# Antibody mutations against a Vibrio alpha/beta hydrolase

The target is an alpha/beta hydrolase family protein from Vibrio: MHGINATALDFASLIEKVDQSKYQIWVFNYPSGLSLSLNSKGLNNLLHTVVTEYKVQQLHVVAHSMGGLIVTNSIRQCQIGQLCNFVSSITTISSPFGGVASAKQGVEYSPIVMPAWVDLNPDGKFIAELFGSKTKNHTPHFLAFGYNSGELFNTNSNDGVIDLSSQLSRPAQLNADQILGYDENHLSILDNDDLFEDLSEFWLRSEQE

Starting antibody Fv, numbered sequentially along each chain: VH: QVQLVQSGAEVKKPGESVKVSCKASGYPFIGYAMHWVRQAPGQGLEWMGWILPGTGITQYNEKFKGRVTITADKSTSTAYMELSSLRSEDTAVYYCARLKYYDDYWGQGTTVTVSS VL: DIQMTQSPSSLSASVGDRVTITCKASQNIYSYLAWYQQKPGKAPKLLISSASSLQSGVPSRFSGSGSGTDFTLTISSLQPEDFATYFCQQELVWPLTFGQGTKVEIK

Structure prediction before any mutation:
Amino acid sequence: MHGINATALDFASLIEKVDQSKYQIWVFNYPSGLSLSLNSKGLNNLLHTVVTEYKVQQLHVVAHSMGGLIVTNSIRQCQIGQLCNFVSSITTISSPFGGVASAKQGVEYSPIVMPAWVDLNPDGKFIAELFGSKTKNHTPHFLAFGYNSGELFNTNSNDGVIDLSSQLSRPAQLNADQILGYDENHLSILDNDDLFEDLSEFWLRSEQE
Amino acid sequence: QVQLVQSGAEVKKPGESVKVSCKASGYPFIGYAMHWVRQAPGQGLEWMGWILPGTGITQYNEKFKGRVTITADKSTSTAYMELSSLRSEDTAVYYCARLKYYDDYWGQGTTVTVSS
Amino acid sequence: DIQMTQSPSSLSASVGDRVTITCKASQNIYSYLAWYQQKPGKAPKLLISSASSLQSGVPSRFSGSGSGTDFTLTISSLQPEDFATYFCQQELVWPLTFGQGTKVEIK
């Protein structure tokens, strides 16, 4: 049994494309207003429930925007005890791994309250430690990012919300096992057919490990 | 199985340009950044920049101040590094590399000698 | 740019000796530090990432420690094949920066 962790409203197109004869879909919605660290602990509790109560053997996690930071931190923490070996892959889509310099409010599905804004500080502890303390266990990571090739005069290309320098931060690039860009904005990337095809191929490769 | 094979040694004069190639095999070329790193004789390593071959997006070390151009050809799985306005201090071994937290692969190196 | 300073620049040791190489970053890099080994005429090879995580196939006599600004590579019992130059590299920000290297020679 395979599961997908997604925010249902913005993942509608992706959910419709998934072969549900092969995958079971799970949607994780996290509380608005909590810090990213607290939401990561909440996700860890859910993952433990998934394994122990529903007997899930392989899980693929798909996250968008700030959700990618939550997932990355959650997996980093649970890998220390080898408590997430059932997670076969993570896919992060348009995630601000370098933080948000102006604390701009994108069309993100993550909590948008003062604690979450502190964690999004590019110079803050959460961003700095997000890929730190690596263990021998590695979860396959597909880094999908958005850019706008039609905005040729933008000196720092972006997806309409998140700069490329944040989506492609150095620690994120070094962590990822696949890095692919899509000429899409922050939301339209979720509807991209090539992204779904690339994701499906990544799932199959990650299951064969 | 992953291999990075670089072009052969070059001898250049100051003010000329050099273009080093790096042909990749054994992995999905467009899904990984390709880095360029150089090493002057008896010296340490110096990072020059990277390219994401799928998009052509690059980032360069500011030390080279527009003298370096990194490109990729998706159809041949080959990355290129061009260094212009060569100086004697650009004499070095130039490496392409796929750098990740969990593994690395390096080309064999290309010696570039800049002499008058 | 983050400056990486290694110490010593070179050392000589006998087979079986414990060897310690230090690396200091000019600012906090948390645990974002890699160690590379380079043998003469060869490309560098990653030994350790994230300050302490050994790469697959790296002998257990190699270990890394430290965080923040001060890091250490230790070879617990030097072997003849460990004759090489060792580099640290910060993995936190662009540009990637390397230490100047430590040459390990067998007596």

All structures and binding outcomes here are computed predictions, not laboratory measurements.

## Round 1: VL Leu96 to Tyr

Problem: VL Leu96, in CDR-L3, rests against target Arg170. How does tyrosine fare here?

Solution: The mutant ranks far worse and is dropped. It has no reliable modelled pose, so the cause is uncertain, but the larger ring may not fit.

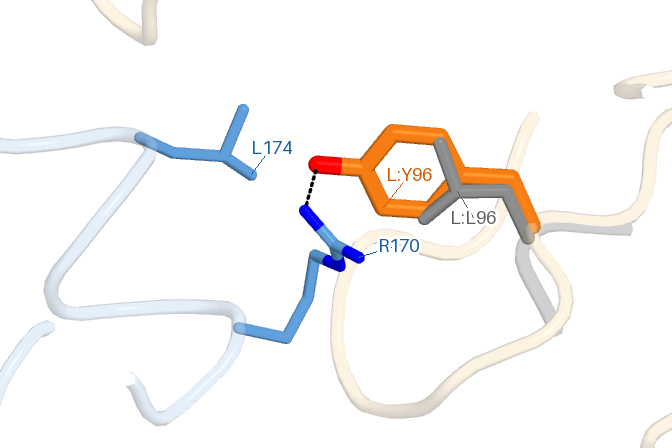
VL Leu96 (gray) to Tyr (orange), with target Arg170 and Leu174 (blue). Each close-up shows one of several predicted models, with close polar atoms joined by dashes; the text counts only contacts that most of the models share.

## Round 2: VH Lys100 to Arg

Problem: VH Lys100, in CDR-H3, forms a salt bridge with target Asp177 and hydrogen-bonds to the target's Ala176 backbone. Does the choice of positive side chain matter?

Solution: Arginine is predicted to bind better and joins the parent. It keeps both interactions and also packs against Asp177, while VH Tyr102 gains hydrogen bonds to target His138 and Asn175. The broad guanidinium group probably fits the acidic site more fully.

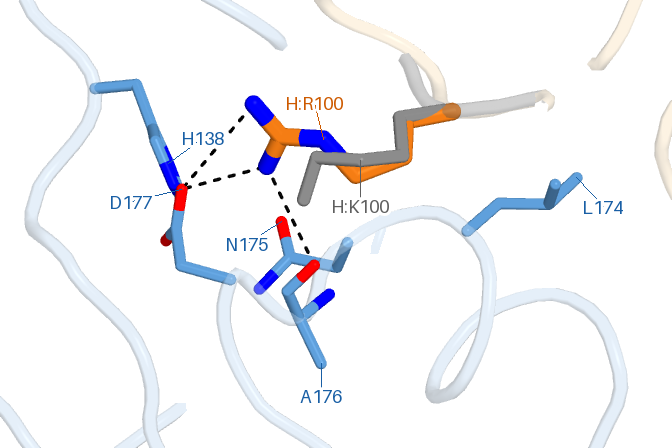
VH Lys100 to Arg, with target Ala176 and Asp177.

## Round 3: VH Tyr101 to Ala

Problem: VH Tyr101, in CDR-H3, touches target Lys134, Pro171, Leu174 and Asn175, and shares a backbone hydrogen bond with Leu174. What happens without its ring?

Solution: Predicted binding is about the same, so the parent stays. Alanine retains the Leu174 packing and backbone bond, which may matter more than the ring.

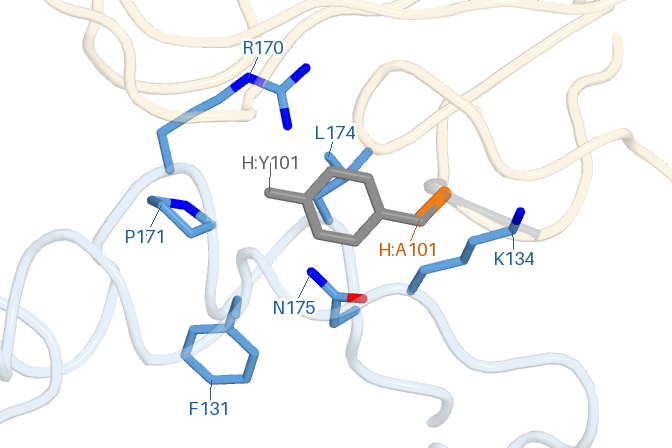
VH Tyr101 to Ala, with target Lys134, Pro171, Leu174 and Asn175.

## Round 4: VH Gly31 to His

Problem: VH Gly31, in CDR-H1, bonds backbone to backbone with Ile179 in a target strand. What does adding a side chain do?

Solution: The modelled interaction gets stronger, and histidine is carried forward. It preserves the backbone bond, lies against target Gln178 and Leu180, and hydrogen-bonds to Gln178. It likely covers surface that glycine leaves bare.

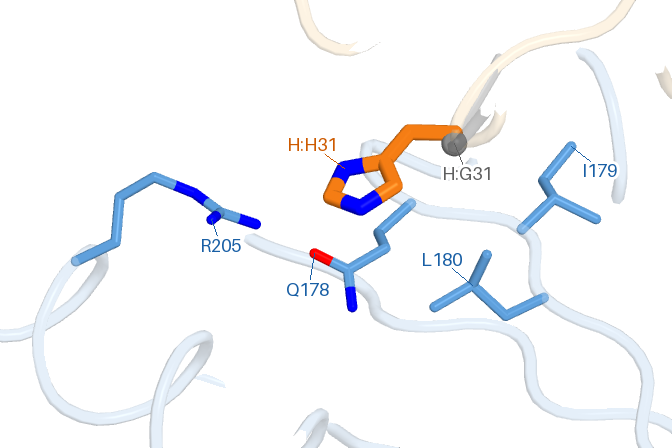
VH Gly31 to His, with target Gln178, Ile179 and Leu180.

## Round 5: VH Thr58 to Trp

Problem: VH Thr58, in CDR-H2, has no consistent contact with the target. How does a large aromatic compare?

Solution: It ranks about level and is not kept. Tryptophan meets target Phe153 and Asn154 and hydrogen-bonds to the Phe153 backbone, but these loop contacts bring no evident gain.

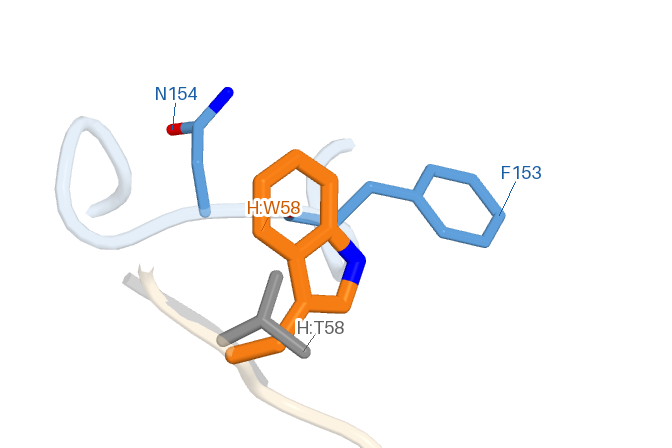
VH Thr58 to Trp, with target Phe153 and Asn154.

## Round 6: VL Trp94 to Tyr

Problem: VL Trp94, in CDR-L3, leans on target Arg170. What follows from changing the aromatic?

Solution: Tyrosine is expected to enhance affinity and enters the parent. It packs against and hydrogen-bonds to target Arg170 and Gln173, so a hydroxyl-bearing ring seems to suit this polar patch. VH Tyr101 also shifts its contacts toward target Phe131.

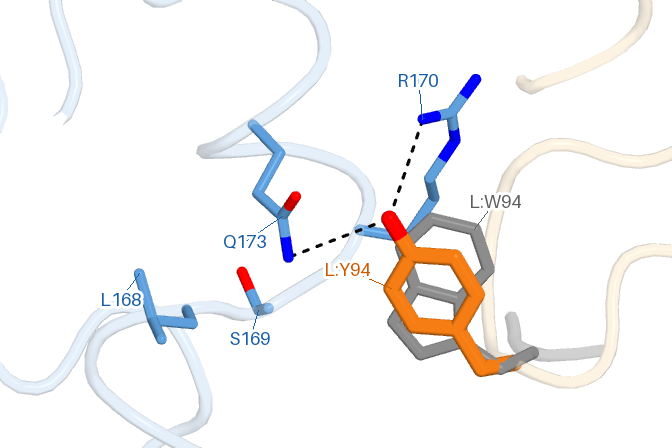
VL Trp94 to Tyr, with target Arg170 and Gln173.

## Round 7: VL Leu92 to Tyr

Problem: VL Leu92, in CDR-L3, only grazes target Ala128, Arg170 and Pro171. Does tyrosine change the prediction?

Solution: The ranking hardly moves, and leucine stays. Tyrosine settles against Ala128, perhaps too small a contact to matter.

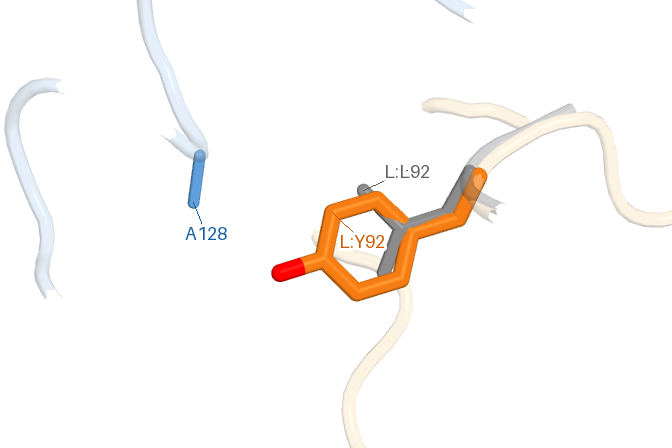
VL Leu92 to Tyr, with target Ala128.

## Round 8: VH Tyr101 to Ala

Problem: In the current parent, VH Tyr101 packs against target Phe131 and Leu174 and hydrogen-bonds to both backbones. How does alanine fare in this setting?

Solution: It again ranks about the same and is set aside. The Leu174 contacts survive, while those with Phe131 and some VL hydrogen bonds disappear. VH Tyr102 gains a bond to target Asn175, possibly compensating.

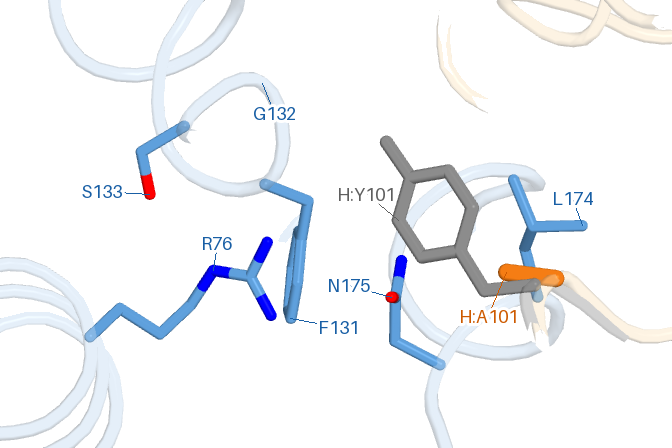
VH Tyr101 to Ala, with target Phe131, Leu174 and Asn175.

## Round 9: VH Leu99 to Gln

Problem: VH Leu99, in CDR-H3, brushes target Arg170 and Leu174. What does a polar amide do here?

Solution: Expected affinity is essentially unchanged, and the parent stands. Glutamine hydrogen-bonds to Arg170, but VH Arg100 loses its bond to target Ala176, so the changes may cancel.

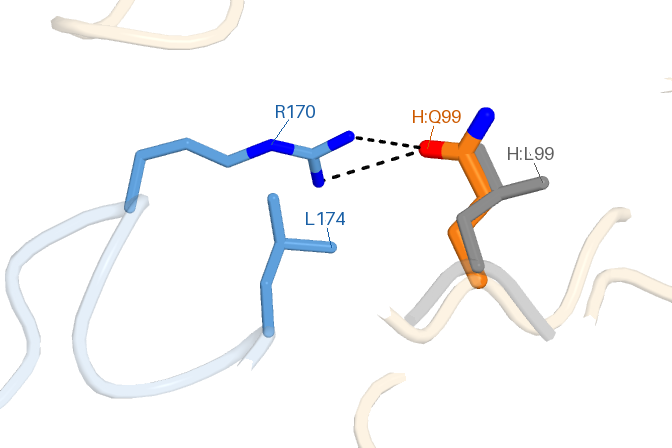
VH Leu99 to Gln, with target Arg170 and Leu174.

## Round 10: VH His31 to Phe

Problem: VH His31 now lies against target Gln178 and Leu180, keeping its backbone bond to Ile179. How does a nonpolar ring compare?

Solution: The two rank alike, so histidine remains. Phenylalanine keeps these contacts and reaches target Arg205. Covering the strand appears to count for more than ring polarity.

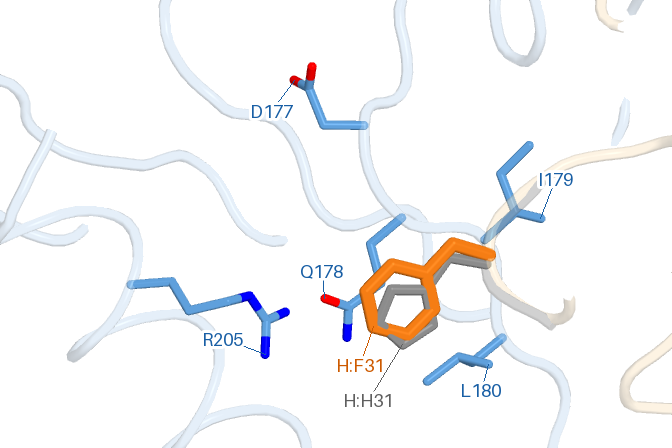
VH His31 to Phe, with target Gln178, Leu180 and Arg205.

## Round 11: VH Gln59 to Ser

Problem: VH Gln59, in CDR-H2, sits against target Thr155. What is the effect of shortening it?

Solution: Predicted binding holds steady, and glutamine is retained. Serine only skims Thr155, and VL Tyr94 loses its hydrogen bond to target Arg170, suggesting neither interaction is decisive alone.

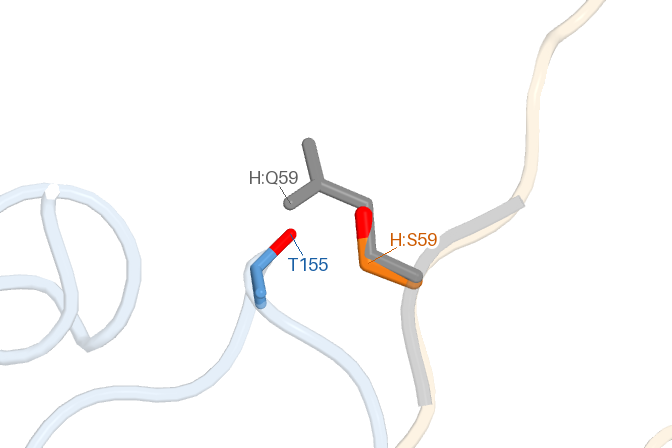
VH Gln59 to Ser, with target Thr155.

## Round 12: VH Gly56 to Leu

Problem: VH Gly56, in CDR-H2, makes glancing contact with target Phe153. What does a hydrophobic side chain do?

Solution: The mutant ranks alongside the parent and is not adopted. Leucine finds no lasting target contact, probably pointing away from the interface.

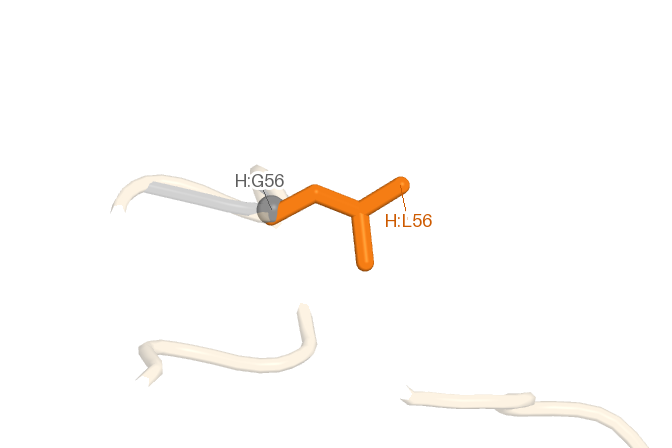
VH Gly56 to Leu, with no target residue close enough to show.

## Round 13: VL Ser49 to Thr

Problem: The framework residue VL Ser49 lightly touches target Lys134. Does an extra methyl group matter?

Solution: The modelled interaction is much the same, so serine stays. Threonine's contact with Lys134 is just as marginal.

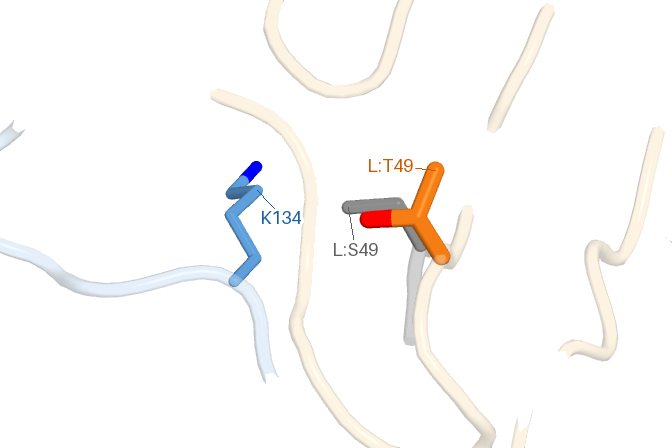
VL Ser49 to Thr, with target Lys134.

## Round 14: VL Ser31 to Ala

Problem: VL Ser31, in CDR-L1, hydrogen-bonds to the backbone of target Gly132. What happens without the hydroxyl?

Solution: Predicted affinity barely shifts, and the parent is unchanged. Alanine loses the bond, which may be worth little because water can replace it.

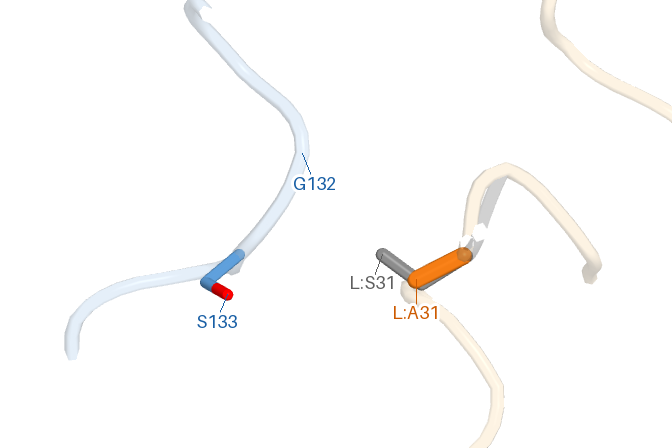
VL Ser31 to Ala, with target Gly132 and Ser133.

## Round 15: VH Tyr32 to Leu

Problem: VH Tyr32, in CDR-H1, packs against target Asp177 and hydrogen-bonds to its backbone. How does leucine compare?

Solution: It ranks about equally and is left out. The hydrogen bond goes, but leucine touches Asp177 and target Ile179, plausibly an even trade.

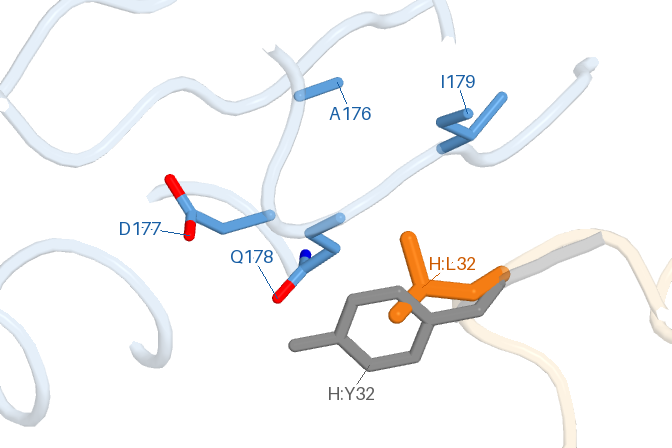
VH Tyr32 to Leu, with target Asp177 and Ile179.

## Round 16: VH Leu52 to Arg

Problem: VH Leu52, in CDR-H2, nestles against target Phe145, Leu168 and Ile179. What does a long, charged side chain do here?

Solution: The mutant is predicted to bind far worse and is discarded. Arginine keeps those contacts and hydrogen-bonds to target Gln173, but neighbouring VH Thr55 and Ile57 lose some packing. Burying a charge in this hydrophobic patch probably costs more than the bond repays.

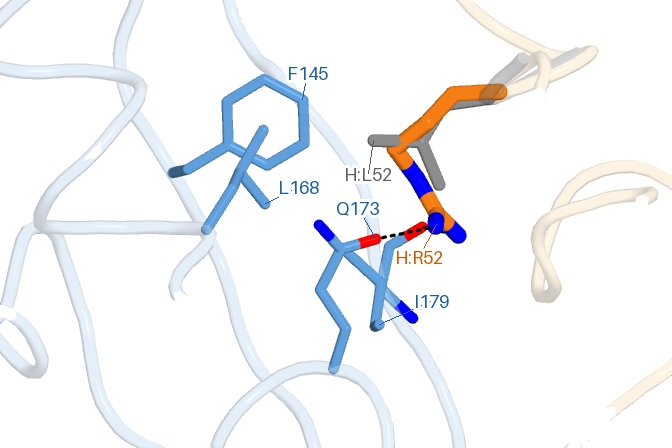
VH Leu52 to Arg, with target Phe145, Leu168, Gln173 and Ile179.

## The resulting design

The best design combines VH Lys100 to Arg, VH Gly31 to His and VL Trp94 to Tyr. It ranks far better than the start, with a confidently predicted interface.

Its sequence: VH: QVQLVQSGAEVKKPGESVKVSCKASGYPFIHYAMHWVRQAPGQGLEWMGWILPGTGITQYNEKFKGRVTITADKSTSTAYMELSSLRSEDTAVYYCARLRYYDDYWGQGTTVTVSS VL: DIQMTQSPSSLSASVGDRVTITCKASQNIYSYLAWYQQKPGKAPKLLISSASSLQSGVPSRFSGSGSGTDFTLTISSLQPEDFATYFCQQELVYPLTFGQGTKVEIK

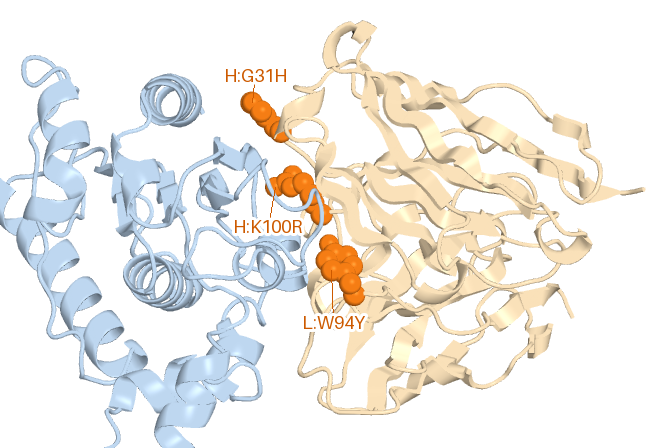
The final complex, with the target pale blue, the binder pale orange and the mutated side chains as orange spheres.

## What this target wants

The predictions favor arginine at VH 100 against target Asp177, and tyrosine at VL 94 against target Arg170 and Gln173. At VH 31 they favor a ring, histidine or phenylalanine, over the target strand from Gln178 to Leu180.

VH 52 appears to need a hydrophobic side chain for target Phe145, Leu168 and Ile179, and VL 96 a compact one such as leucine beside target Arg170. VH Ile57 and VL Tyr32 also make broad modelled contacts, though neither is mutated here. VH 101 tolerates losing its ring, with the backbone bond to target Leu174 preserved.

Above all, the predictions argue against a buried charge at VH 52 and a bulky ring at VL 96. Added bulk at the margins, as at VH 56, VH 58 and VL 92, brings no clear predicted benefit.